The target is a hemerythrin-like domain-containing protein from unclassified Comamonadaceae.

Target sequence: MSFQWMDDYASGNAVLDTAKKSLFELSEKLEATDDWIALRHVILALYKEMKALFEIEEAWMREAKYAARDVHCQQHADFLERLADRSTDVGKGHMNKKAILKVMTEWAQNHVPGEDAALTRVVQPQS

Starting nanobody, numbered sequentially: QVQLQESGGGLVQPGGSLRLSCAASGRISSRSYSSWFRQAPGKEREFVATAFRSTGATFYADSVQGRFTVSRDNAKNTVYLQMNSLKPEDTAVYYCAIIHVASYYPSDGYWGQGTQVTVSS

Every structure and effect described here is a model's prediction, untested by experiment.

Problem: What do Tyr33→Trp in the nanobody's CDR1 and Tyr105→Arg in CDR3 do to the starting design?

Solution: They are predicted to destabilize the complex severely. Tyr33 lies against the target's Val15 and Ile56, and Tyr105 against its Pro125. The variant has no reliable pose, so extra bulk and new charge on these nonpolar surfaces are only possible explanations.

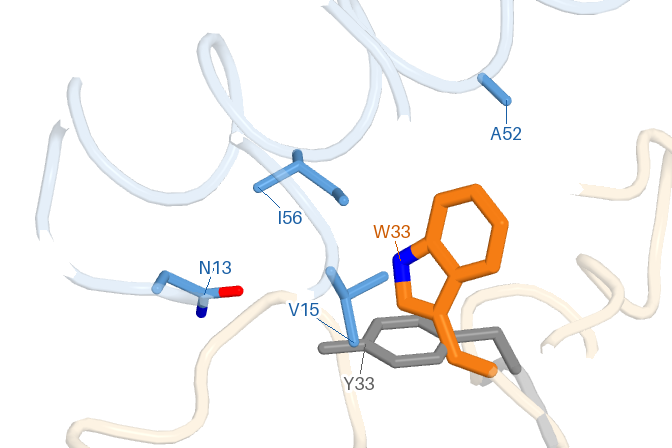
Tyr33→Trp overlaid on the earlier pose, with the old side chain gray, the new one orange, and target residues including Val15 and Ile56 blue. Here and below, any dashes link polar atoms that lie close in one sampled model; the text follows the consensus of the predictions, so the two can differ.

Problem: What about Tyr33→Glu with Tyr104→Arg in CDR3?

Solution: Strong destabilization is predicted, with no dependable placement. Tyr104 rests on the target's Trp60, Val123, Gln124 and Pro125, and hydrogen-bonds to its Ser11 backbone. Both mutations put charge into largely hydrophobic surroundings, where shedding water is probably costly.

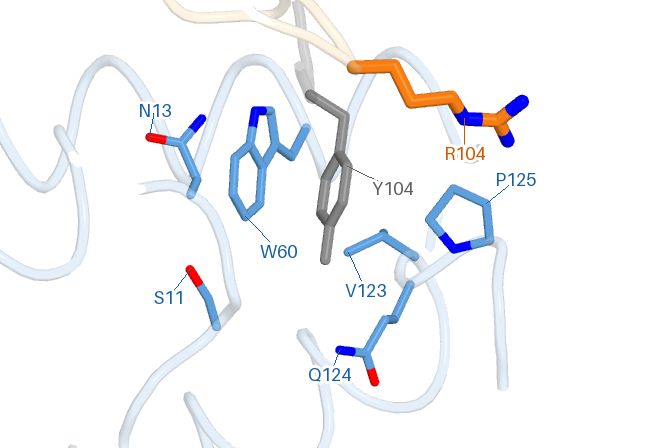
Tyr104→Arg overlaid on the earlier pose near target Trp60, Val123 and Pro125.

Problem: How does Phe52→Ile in CDR2 fare alongside Val101→Leu in CDR3?

Solution: This pair is predicted to stabilize the complex greatly and becomes the running best. Ile52 keeps the target's Ala52 but gives up its Ile56. Leu101 retains packing on target Glu55 and a backbone hydrogen bond to Trp60, while leaving Ile56 and Ala59. The nanobody's Ala102 picks up Ala59, and its Tyr33 loses Ile56. These contacts do not readily explain the gain, and neither mutation can claim it alone.

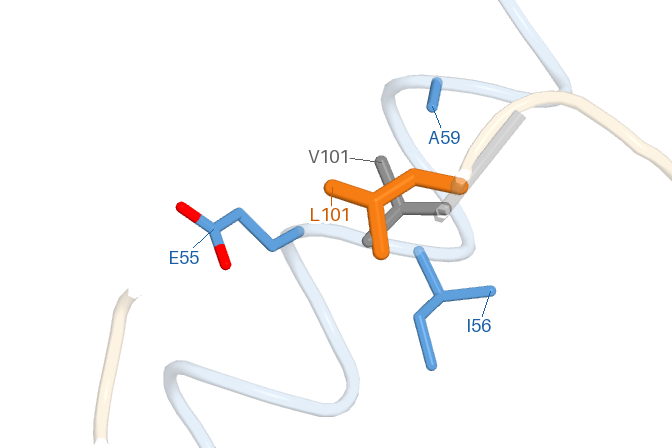
Val101→Leu beside target Glu55, Ile56 and Ala59.

Problem: What happens when the running best takes Ser54→Lys and Thr55→Tyr in CDR2?

Solution: The prediction is a far less stable complex, with no trustworthy pose. Ser54 hydrogen-bonds to the target's Glu55, and Thr55 sits on its Lys51 and Ala52. Lysine could in principle pair with glutamate, but this turn may suit short side chains better.

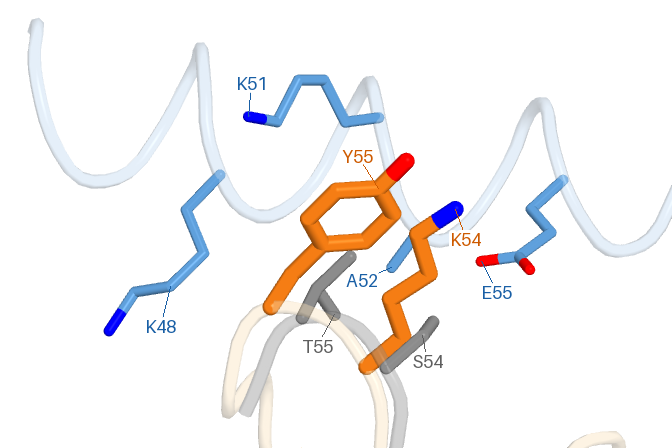
Ser54→Lys and Thr55→Tyr near target Lys51, Ala52 and Glu55.

Problem: What is the effect of Phe59→Arg in CDR2 with Pro106→Thr in CDR3?

Solution: Together they are predicted to destabilize the complex heavily, leaving its arrangement uncertain. Phe59 covers the target's Thr18, Ala19, Ser22, Glu49 and Ala52, a patch arginine may fit poorly. Pro106 only grazes target Asn13, though its rigidity could help shape the loop.

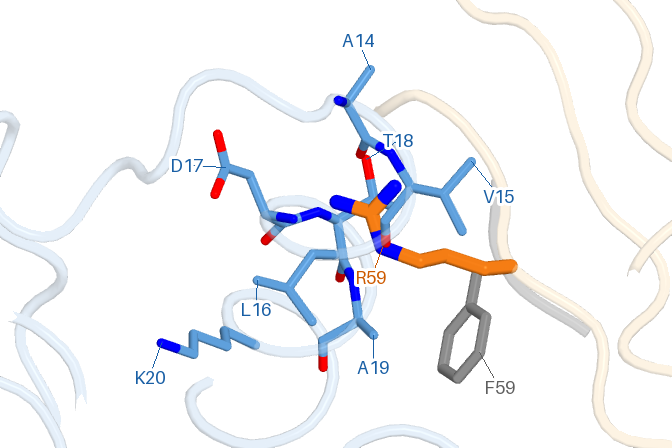
Phe59→Arg overlaid on the earlier pose near target Val15, Thr18 and Ala19.

Problem: How do Ser54→Phe and Leu101→Ser compare with the running best?

Solution: They bring a large predicted destabilization, and no convincing pose emerges. Phenylalanine cannot reproduce Ser54's hydrogen bond to target Glu55, while serine offers little of the surface Leu101 lays against that same residue. Either loss could matter.

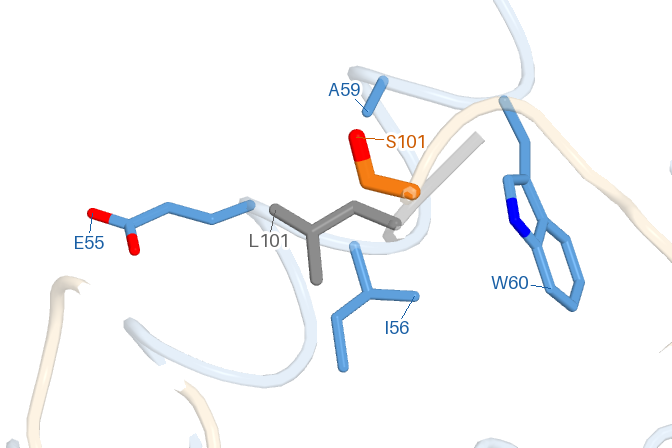
Leu101→Ser near target Glu55, Ile56, Ala59 and Trp60.

Problem: What follows from Thr55→Val and Tyr104→Asn?

Solution: The complex is predicted to be much less stable, and the nanobody cannot be placed reliably. Valine preserves threonine's shape beside target Lys51 and Ala52 but lacks its hydroxyl. Small, polar asparagine may cover target Trp60 and Val123 poorly.

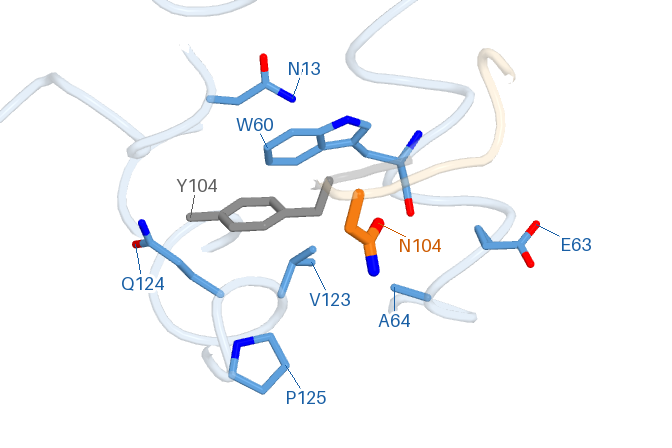
Tyr104→Asn near target Trp60, Val123 and Pro125.

Problem: What does Tyr104→Ile do alone?

Solution: It is predicted to stabilize the complex and is carried forward. Ile104 keeps the backbone hydrogen bond to target Asn13 and the packing on Trp60, Val123 and Pro125, while dropping Ser11 and Gln124. Tyrosine's ring and hydroxyl therefore look dispensable, and an aliphatic side chain seems to suit this hydrophobic patch better.

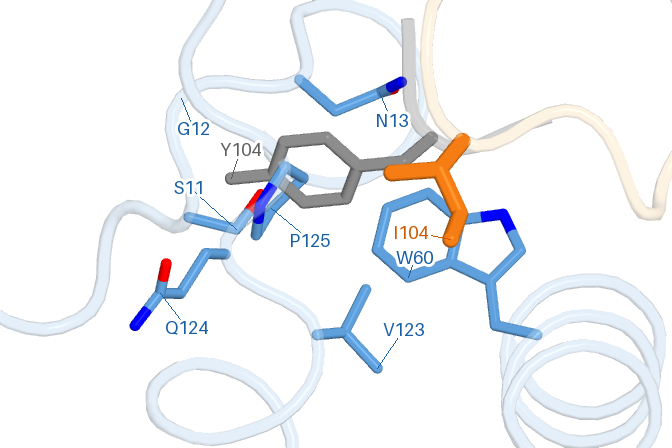
Tyr104→Ile among target Asn13, Trp60, Val123 and Pro125.

Problem: How does the new running best respond to Tyr33→Val and Ile104→Lys?

Solution: Predicted stability falls sharply, and the pose is unresolved. Valine may be too short to replace Tyr33 on target Val15. Lysine brings a charge to the Trp60 patch, probably an unwelcome one, as with arginine earlier.

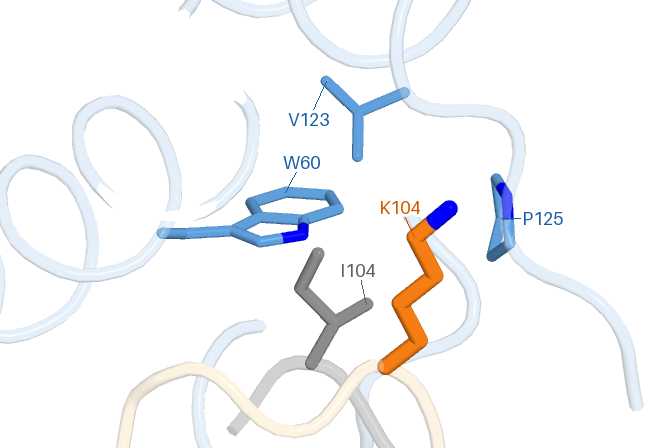
Ile104→Lys beside target Trp60, Val123 and Pro125.

Problem: What comes of Gly56→Gln and Phe59→Tyr, both in CDR2?

Solution: This round is predicted to destabilize the complex greatly, with no credible pose. Gly56 just brushes target Lys48, but glycine permits backbone angles that strain other residues. Tyrosine adds a hydroxyl that Phe59's site, near target Ala19 and Ala52, may not accommodate.

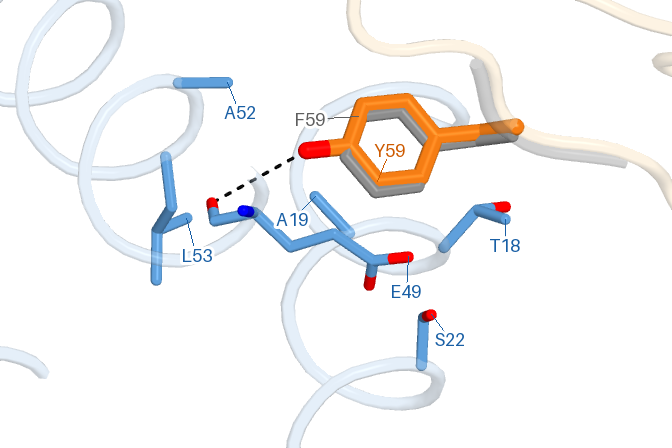
Phe59→Tyr near target Ala19, Ser22, Glu49 and Ala52.

Problem: And if Gly56→Gln is paired with Tyr33→Met?

Solution: Major destabilization is again the prediction. Met33 touches target Val15, as tyrosine does, and Gln56 gains a backbone hydrogen bond to target Lys48. The contacts do not account for the decline, which might arise within the nanobody's own loops.

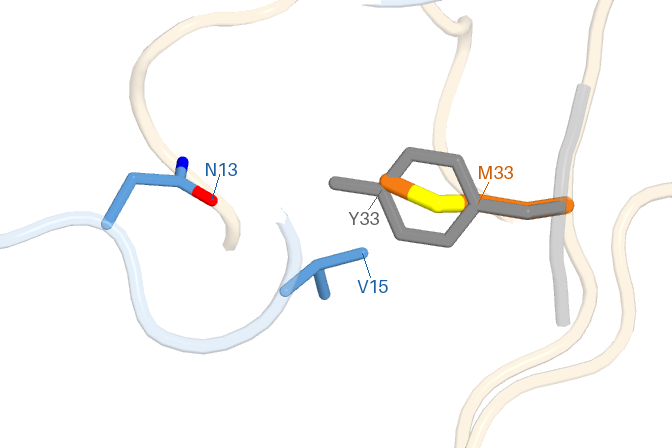
Tyr33→Met near target Asn13 and Val15.

Problem: What do Ile104→Met and Tyr105→Asn do in CDR3?

Solution: The two are predicted to stabilize the complex, giving a new running best. Met104 keeps target Trp60, Val123 and Pro125, adds Glu63, and trades the Asn13 hydrogen bond for one between its backbone and that of Gln126. Asn105 stays against target Gln126 but loses tyrosine's Pro125 packing and hydrogen bond to the Gln124 backbone. Flexible methionine may help the loop settle along the target's tail, although the mutations' contributions cannot be separated.

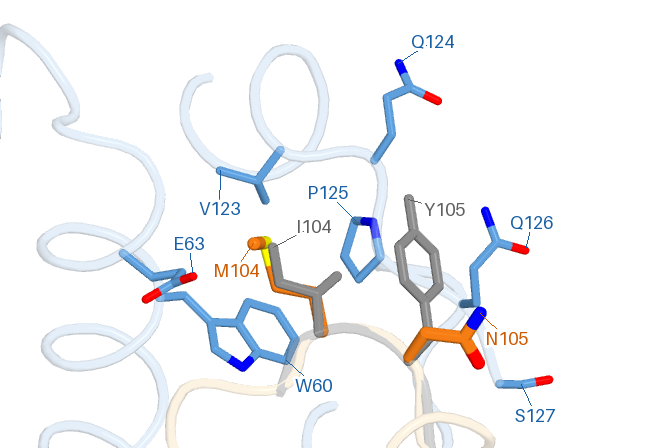
Ile104→Met and Tyr105→Asn near target Trp60, Glu63, Pro125 and Gln126.

Problem: Where do Leu101→His and Met104→Tyr take that design?

Solution: They lead to a steep predicted destabilization. His101 meets target Ile56, as Tyr33 now does, but loses the backbone hydrogen bond to Trp60. Tyr104 keeps only target Trp60 and Val123, while the nanobody's Asn105 and Pro106 leave target Gln126 and Ser127. Losing hold of the tail plausibly contributes.

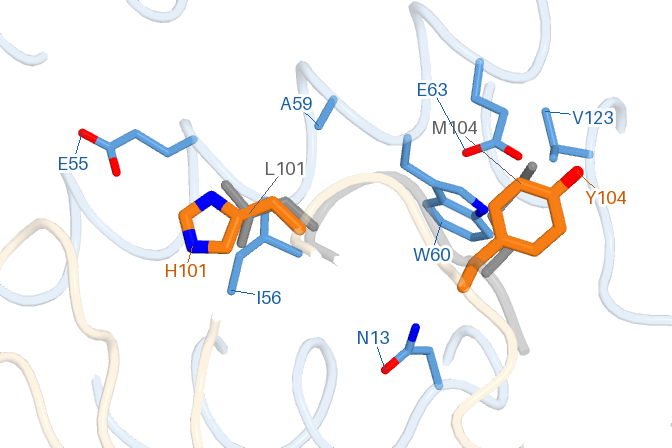
Leu101→His and Met104→Tyr near target Ile56, Trp60 and Val123.

Problem: How does Thr55→Lys combine with Phe59→Arg?

Solution: A much less stable complex is predicted, without a reliable pose. Lys55 could be repelled by the target's Lys51, and Arg59 replaces the ring spanning its Ala19, Ser22, Glu49 and Ala52. Nearby Glu49 apparently offers too little compensation.

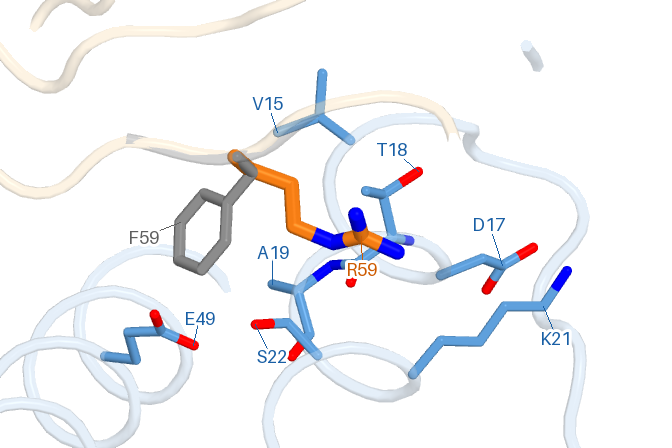
Phe59→Arg overlaid on the earlier pose near target Ala19, Ser22 and Glu49.

Problem: What changes with Gly56→Asp and Pro106→Asp?

Solution: These mutations are predicted to destabilize the complex substantially. Gly56 skims target Lys48 and Pro106 rests on Ser127, but neither aspartate finds a lasting partner. The nanobody shifts, costing Leu101 its hydrogen bond to target Trp60 and Met104 its hold on Pro125 and Gln126. Replacing glycine and proline may reshape the loops.

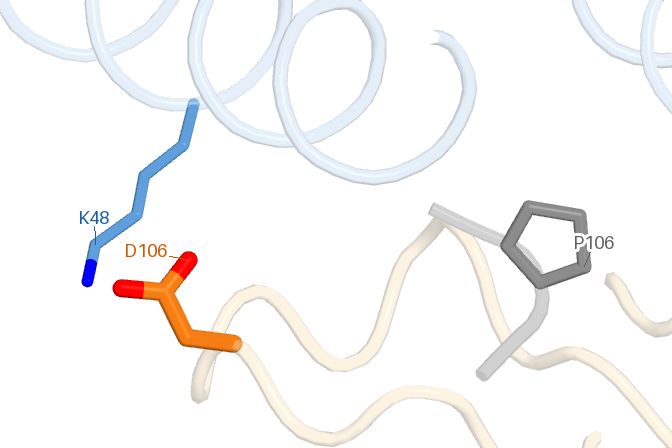
Pro106→Asp, with the previous binder overlaid on the new pose and target Lys48 drawn.

Problem: What results from Thr55→Tyr with Met104→Trp?

Solution: The predicted effect is strongly destabilizing. Tyr55 leaves target Ala52, reaches Lys48 and hydrogen-bonds to Lys51. Trp104 keeps target Trp60 and Val123 and gains Ser11, Asn13 and Gln124, but loses Glu63, Pro125 and Gln126. Asn105 and Pro106 again release the target's tail, which may outweigh the new contacts.

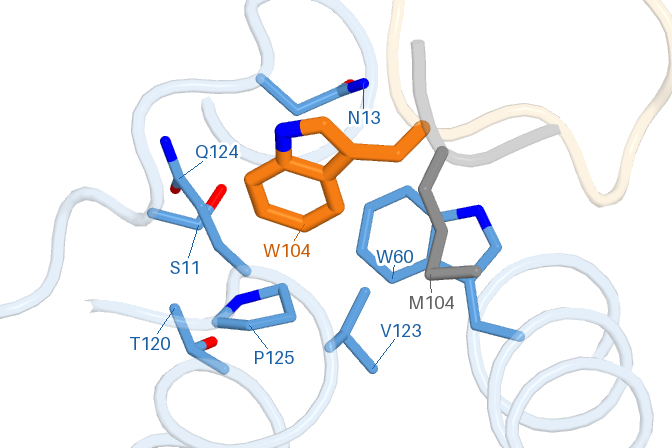
Met104→Trp among target Ser11, Asn13, Trp60 and Val123.

The overall best comes from round 12 and carries Phe52→Ile, Val101→Leu, Tyr104→Met and Tyr105→Asn. It has a confidently modelled interface and is predicted to form a far more stable complex than the starting design.

Final sequence: QVQLQESGGGLVQPGGSLRLSCAASGRISSRSYSSWFRQAPGKEREFVATAIRSTGATFYADSVQGRFTVSRDNAKNTVYLQMNSLKPEDTAVYYCAIIHLASMNPSDGYWGQGTQVTVSS

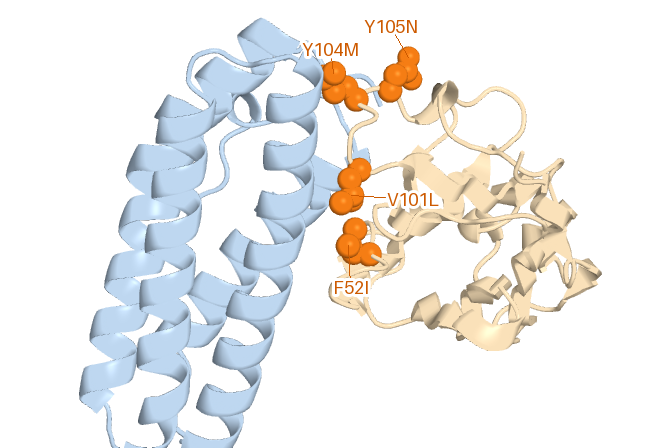
The final complex, with the target pale blue, the nanobody pale orange and the mutated side chains as orange spheres.

For this target, the predictions favor an aliphatic side chain at nanobody position 104, methionine or isoleucine, against target Trp60, Val123 and Pro125. They favor Leu101 together with Ile52, and a CDR3 that hydrogen-bonds to target Trp60 through its backbone and follows the tail to Gln126 and Ser127.

Elsewhere, they favor keeping the nanobody's aromatic Tyr33 and Phe47 on target Val15, Phe59 over Ala19 and Ala52, and small, polar Ser54 and Thr55 beside Glu55 and Lys51. They disfavor charge on the hydrophobic patches, bulky residues in the CDR2 turn, and replacing Gly56 or Pro106. These cautions come from paired mutations, so each is tentative for any single position.